Side-chain replacements in a nanobody against a Drouetiella response regulator

The target, a response regulator (possibly one domain of it) from Drouetiella hepatica Uher 2000/2452: MSRILVVDDFVDNLLFIKALFESEEYTVDTATSGFAAIDLVEELRPDVVLLDIFLSDMIGYTVVERIRQNPKLTETRIVLSTASSVLDESEAMASGADVFLRKPFDSDHLLVIVKKLCARNNDRQKIT

The starting nanobody: EVQLVESGGGLVQAGGSLRLSCVASGITFDNFYMAWYRQPPGNERDWVATISGDYILYADSVKGRFTVSRDNAKNTLYLQMNSLEPEDTATYYCWDYRREIWGQGTLVTVSS

Modelled complex:
Amino acid sequence: MSRILVVDDFVDNLLFIKALFESEEYTVDTATSGFAAIDLVEELRPDVVLLDIFLSDMIGYTVVERIRQNPKLTETRIVLSTASSVLDESEAMASGADVFLRKPFDSDHLLVIVKKLCARNNDRQKIT
Amino acid sequence: EVQLVESGGGLVQAGGSLRLSCVASGITFDNFYMAWYRQPPGNERDWVATISGDYILYADSVKGRFTVSRDNAKNTLYLQMNSLEPEDTATYYCWDYRREIWGQGTLVTVSS
Repeated sequence: MSRILVVDDFVDNLLFIKALFESEEYTVDTATSGFAAIDLVEELRPDVVLLDIFLSDMIGYTVVERIRQNPKLTETRIVLSTASSVLDESEAMASGADVFLRKPFDSDHLLVIVKKLCARNNDRQKIT
Repeated sequence: EVQLVESGGGLVQAGGSLRLSCVASGITFDNFYMAWYRQPPGNERDWVATISGDYILYADSVKGRFTVSRDNAKNTLYLQMNSLEPEDTATYYCWDYRREIWGQGTLVTVSS
């Protein structure tokens, strides 16, 4: 039911995260670039995007901006991540992301965060 | 060798303006990802603003007062600071995310 798009330059990271969430019955798609992510987010309208800030072709904030400016994607939640020790959480949150996580991830913590974000979308659909 | 050099700091009265410069040497400025940080006396560095290509972000505390710009021909990043407040007193640093280097900093002191 819930759909996740995972965006990271490193295929091994994508494969790990994909396997993690598929074991929890999520539909998972992957992208290795910001351009690919923008195309896929518009096509798939995922519930959650797990997005690396440092992509080879653009800063991940550009993907956040595209999602936030698209009225068909108002329900899409964004988790930003980075391995950078310098990047301030306040910068990541100023971009318009819902959550910021610093790598390396705790798998259990990542699952809890995504489950919460997906549950909020489902609850909003039930509200009349 | 790659270096970042900040300049333009100084003493200014509250309500005043300053423009900081960050000059990059030893780098080609064709695709940069840079930020301004500041370190108030006795405190940790705080994020101020980020620029990547035409994409610019500001911390809430400086929105509407500070403006980031660049001149690629001069390998220079600018921070225009208007309506300065005593809380803006800090050493201001530029940071290059791709090369992970800091400049030496330039001190801004805003007096009441």

The site combined the target's helical residues Tyr61, Thr62, Glu65, Ser90, Glu91, Ala94 and Ser95 with its loop residues Phe54, Ile59, Ser84, Val86, Leu87 and Asp88, placing hydrophobic patches beside acidic groups. The nanobody met it with all three CDR loops and framework residues Tyr37, Trp47 and Trp102. Numbering is sequential along each chain and follows no antibody scheme, and residues below are the binder's unless marked as the target's.

Nothing was measured in a laboratory: every structure and outcome was a computed prediction.

Round 1. Tyr55Asn, in CDR2, left the modelled interaction about as strong as in the starting design. The ring had rested against target Tyr61 and Glu65, whereas the smaller amide hydrogen-bonded to target Thr62, and Tyr33 picked up contact with target Tyr61. These changes may have offset one another, and the starting design remained the current lead.

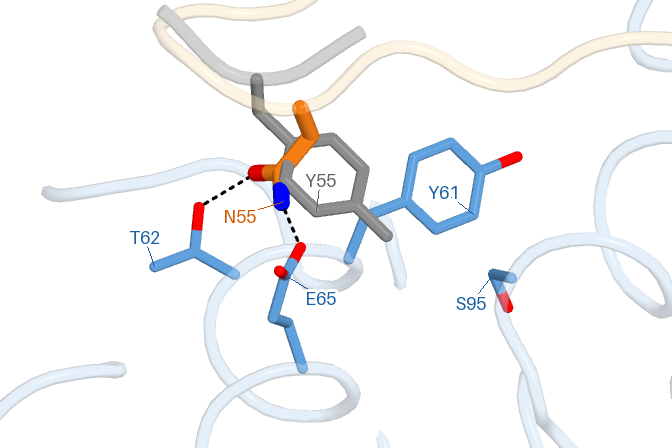
Tyr55Asn, with the old side chain in gray, the new one in orange, and target Tyr61, Thr62, Glu65 and Ser95 in blue. Here and below, any dashes link polar atoms that lie close in one sampled model; the text goes by what most predictions agree on, which may be fewer bonds.

Round 2. Ser52Arg, also in CDR2, underperformed badly in silico. Serine had sat against target Ile59, and with arginine the nanobody could not be placed reliably. A long, charged side chain probably fitted poorly beside that hydrophobic residue.

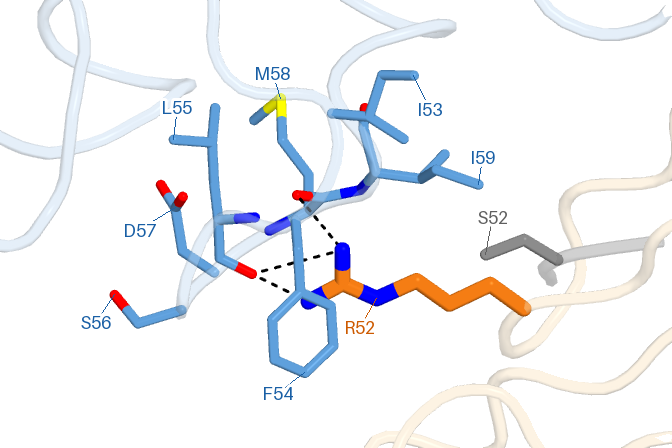
Ser52Arg beside the target stretch from Ile53 to Ile59.

Round 3. With Leu57Asn, in CDR2, the modelled interaction got stronger. Leucine had touched target Tyr61, Glu91, Ala94 and Ser95, while asparagine hydrogen-bonded to the backbone of target Ala94. Tyr37 took over from Trp47 in bonding to target Glu91, and both gained contacts with target Asp88. A compact amide may have suited this partly polar surface better, and the variant became the current lead.

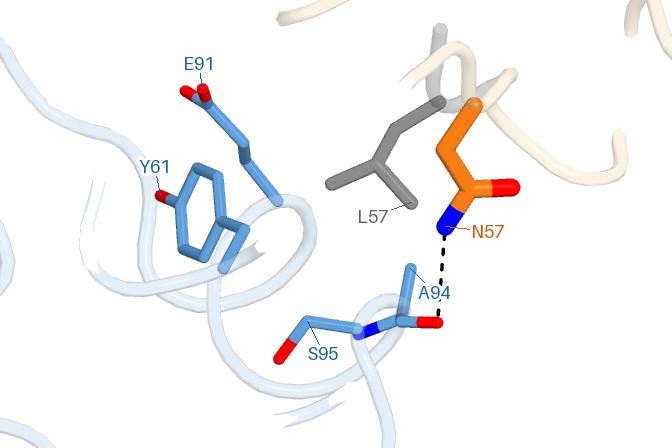
Leu57Asn with target Tyr61, Glu91, Ala94 and Ser95.

Round 4. Asn57Asp was expected to hurt greatly, and no dependable complex emerged. Aspartate has asparagine's shape but lacks the amide hydrogens that could bond to the backbone of target Ala94. Its charge may also have been repelled by target Glu91.

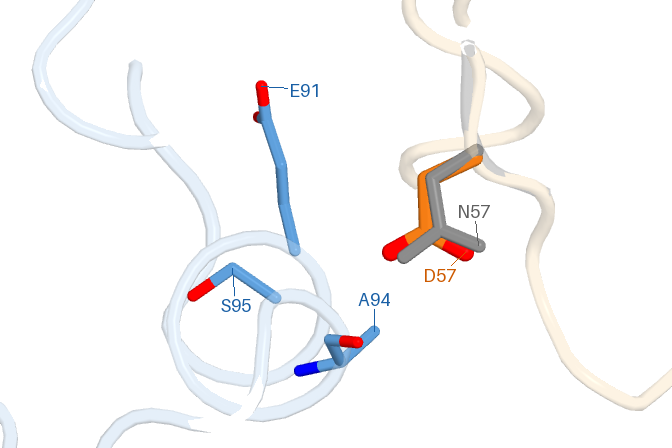
Asn57Asp overlaid on the earlier design's pose, with target Glu91, Ala94 and Ser95.

Round 5. Tyr97Glu, in CDR3, outperformed the current lead by a wide margin in silico and was carried forward. Tyrosine had contacted target Phe54 and Leu87 and hydrogen-bonded to target Glu91. Glutamate stayed against target Phe54 but bonded to target Ser84. New packing joined Phe32 to target Phe54, Tyr33 to target Leu87 and Tyr37 to target Val86, although Tyr37 and Trp47 each lost a hydrogen bond. Removing the bulky ring may have let its neighbours settle onto the target's loops.

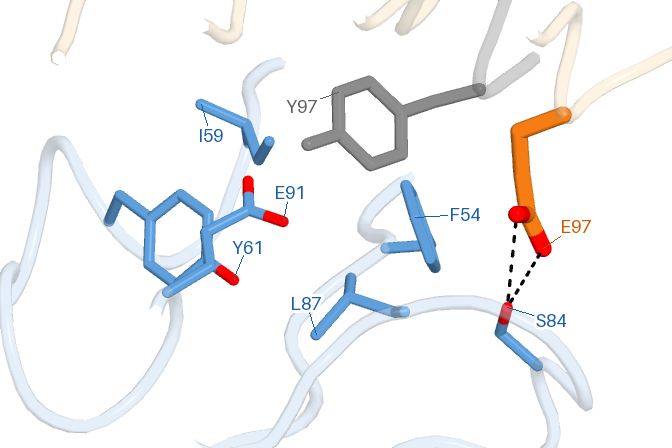
Tyr97Glu with target Phe54, Ser84, Leu87 and Glu91.

Round 6. Phe32Met + Tyr33Phe, in CDR1, made the modelled interaction far weaker and left the binding geometry uncertain. Both original rings had touched target Phe54, and Tyr33 had also reached target Ile59 and Leu87 and hydrogen-bonded to target Glu91. Loss of the tyrosine hydroxyl was a plausible cause, but neither replacement was tested alone.

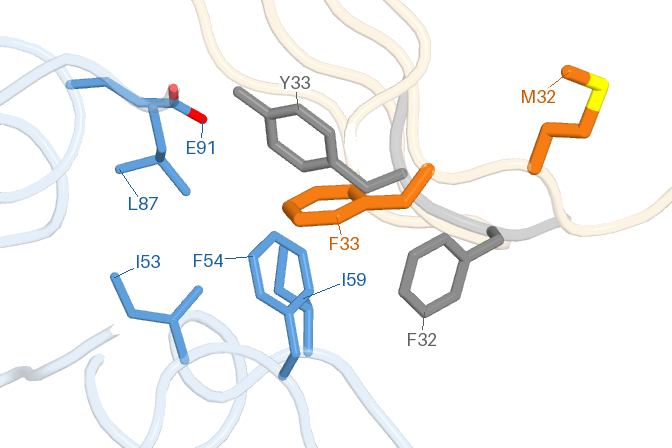
Phe32Met + Tyr33Phe overlaid on the earlier design's pose, with target Phe54, Ile59, Leu87 and Glu91.

Round 7. Glu97His came out about level with the current lead in silico and was not adopted. Histidine kept the contact with target Phe54 but lost the hydrogen bond to target Ser84. That bond therefore seemed dispensable, suggesting that the earlier gain owed more to removing tyrosine than to adding a negative charge.

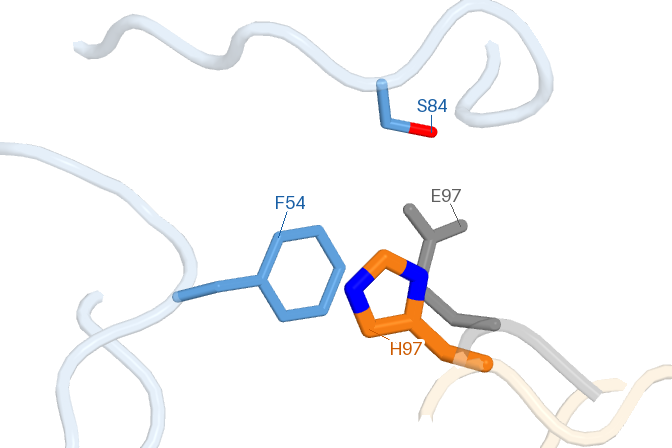
Glu97His with target Phe54 and Ser84.

Round 8. Asn57Arg was expected to hurt. In the current lead, asparagine only grazed target Ala94 and Ser95. Arginine formed a salt bridge with target Glu65, to which Tyr55 also gained a hydrogen bond, but Trp47 lost contact with target Ala94. The charge pair apparently did not repay the cost of accommodating a long side chain.

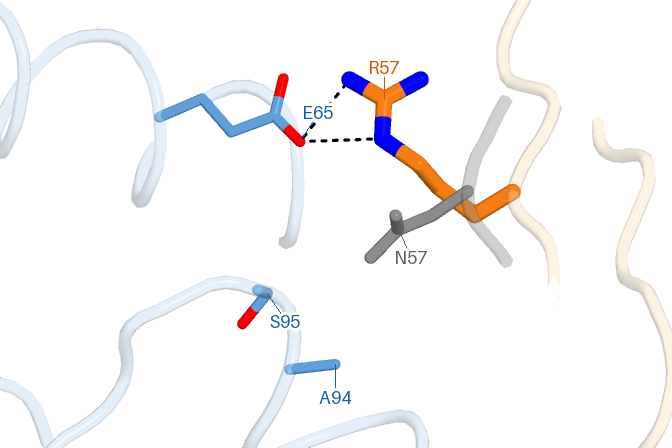
Asn57Arg with target Glu65, Ala94 and Ser95.

Round 9. Ser52Asn + Asn57Arg underperformed in silico. Asn52 lay against target Ile59 as serine had, and Arg57 again paired with target Glu65 while Trp47 left target Ala94. The resemblance to Asn57Arg alone suggested that asparagine at 52 made little difference.

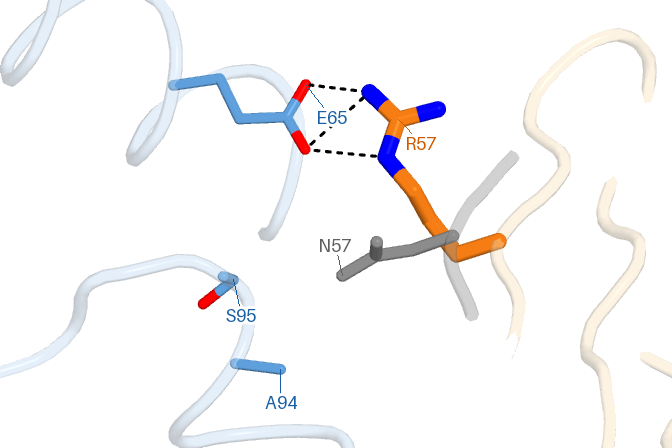
Asn57Arg in the double variant, with target Glu65, Ala94 and Ser95.

Round 10. After Ser52Thr, the modelled interaction got much weaker, with no trustworthy placement of the nanobody. Threonine adds only a methyl group, but it branches next to the backbone, unlike serine or asparagine. That shape may have crowded the approach to target Ile59.

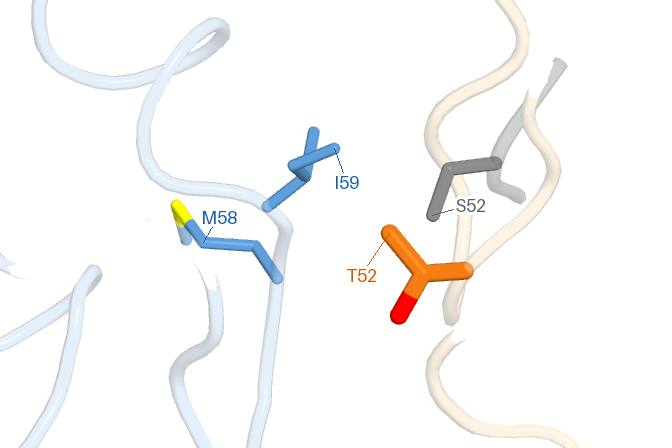
Ser52Thr with target Met58 and Ile59.

Round 11. Arg99Asn, in CDR3, was expected to make no real difference and was not kept. Neither side chain made a lasting contact with the target, consistent with a position outside the interface.

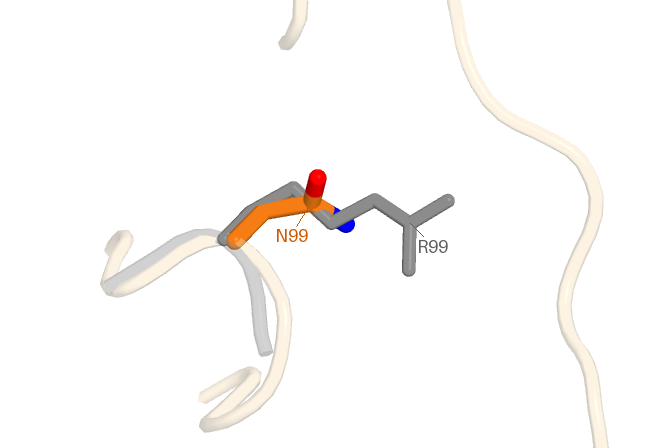
Arg99Asn, with no target residue near enough to draw.

Round 12. Asp30Gly + Asn57Arg underperformed severely in silico. Position 30, in CDR1, had no stable target contact before or after, and Arg57 again bridged to target Glu65. Phe32 lost target Phe54, Tyr33 lost target Leu87, and Glu97 lost its bond to target Ser84. The drop exceeded that for Asn57Arg alone, so glycine may have altered the loop unfavorably in this combination.

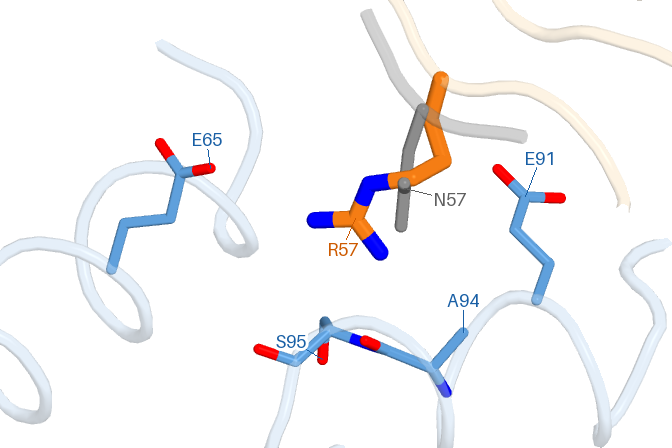
Asn57Arg in the double variant, with target Glu65, Glu91, Ala94 and Ser95.

Round 13. Phe29Leu + Asp30Gly was expected to help, and the variant became the current lead. Neither CDR1 position engaged the target steadily in either form. Trp47 regained contact with target Ser90, while Phe32 left target Phe54. These contacts did not explain the gain, and neither replacement could be credited alone.

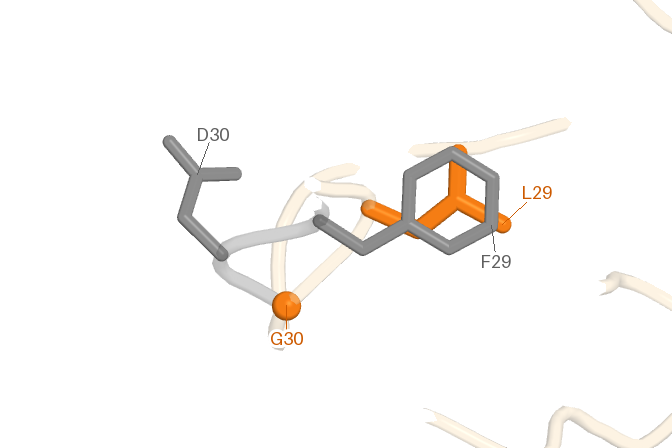
Phe29Leu + Asp30Gly, with no target residue near enough to draw.

Round 14. Tyr33Trp + Asn57Asp weakened the modelled interaction sharply and gave no reliable complex. In the current lead, Tyr33 hydrogen-bonded to target Glu91 and Asn57 to the backbone of target Ala94. Aspartate had already fared poorly alone, so this pair revealed little about tryptophan.

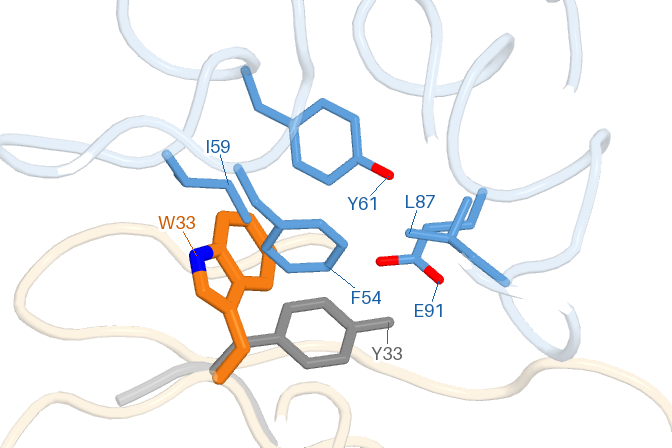
Tyr33Trp overlaid on the earlier design's pose, with target Phe54, Ile59, Tyr61, Leu87 and Glu91.

Round 15. Tyr33Trp on its own underperformed heavily in silico, leaving the pose unresolved. Tyrosine had fitted against target Phe54 and Ile59 while bonding to target Glu91. The larger indole, which has no hydroxyl, probably could not do both jobs.

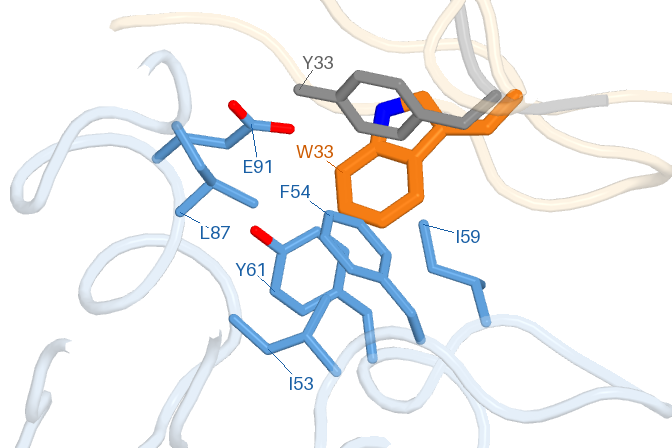
Tyr33Trp with target Phe54, Ile59, Tyr61, Leu87 and Glu91.

Round 16. Ser52Arg + Glu97Ser was expected to hurt a great deal. Ser52 had touched target Ile59, and Glu97 target Phe54 and Ser84, but the variant had no credible pose to compare. Arginine at 52 could have accounted for the loss, leaving the effect of serine at 97 unknown.

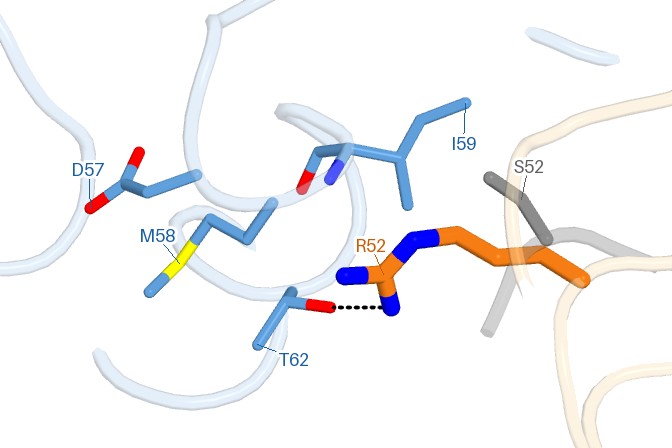
Ser52Arg with target Asp57, Met58, Ile59 and Thr62.

Round 17. With Tyr33His + Ser52Arg, the modelled interaction got far weaker, and the new contacts could not be assigned. Both original residues had leaned on target Ile59. Histidine may have been too short to reach target Glu91, but its effect could not be separated from arginine's.

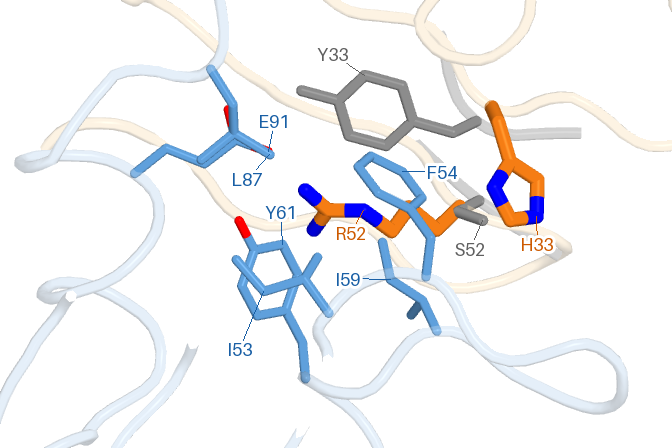
Tyr33His + Ser52Arg overlaid on the earlier design's pose, with target Phe54, Ile59, Tyr61 and Glu91.

The best design came from round 13 and carried Phe29Leu + Asp30Gly + Leu57Asn + Tyr97Glu. It far outperformed the start in silico, and its interface was predicted with confidence.

Its sequence: EVQLVESGGGLVQAGGSLRLSCVASGITLGNFYMAWYRQPPGNERDWVATISGDYINYADSVKGRFTVSRDNAKNTLYLQMNSLEPEDTATYYCWDERREIWGQGTLVTVSS

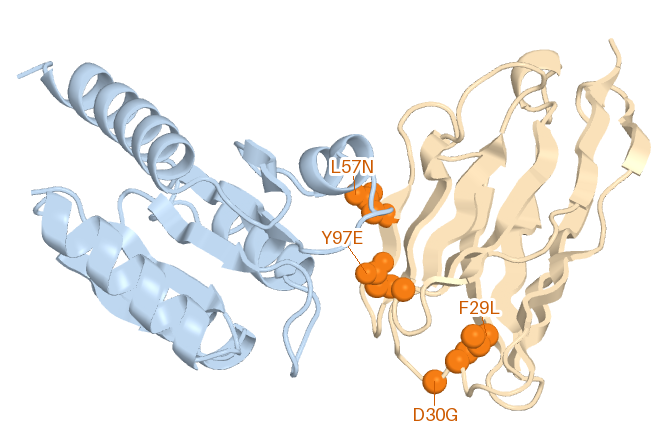
The whole final complex, with the target in pale blue, the binder in pale orange and the side chains that differ from the start as orange spheres.

Against this target, the predictions favored tyrosine at 33, with its ring on target Phe54 and Ile59 and a hydrogen bond to target Glu91. They also favored a small serine at 52 and a compact, neutral asparagine at 57. At 97, glutamate or histidine served better than tyrosine, and Leu29 with Gly30 helped as a pair. Positions 55 and 99 tolerated asparagine.

The rest of the modelled interface was never varied. Tyr37 bonded to the backbone of target Val86 and Asp88, Thr50 bonded to target Glu91, Trp47 lay across target Asp88, Ser90, Glu91 and Ala94, and Trp95 and Trp102 covered target Val86.

The predictions argued against tryptophan at 33, arginine or threonine at 52, and aspartate or arginine at 57, even though that arginine offered a salt bridge. Although the site carried several acidic groups, they favored well-fitted side chains over added positive charge.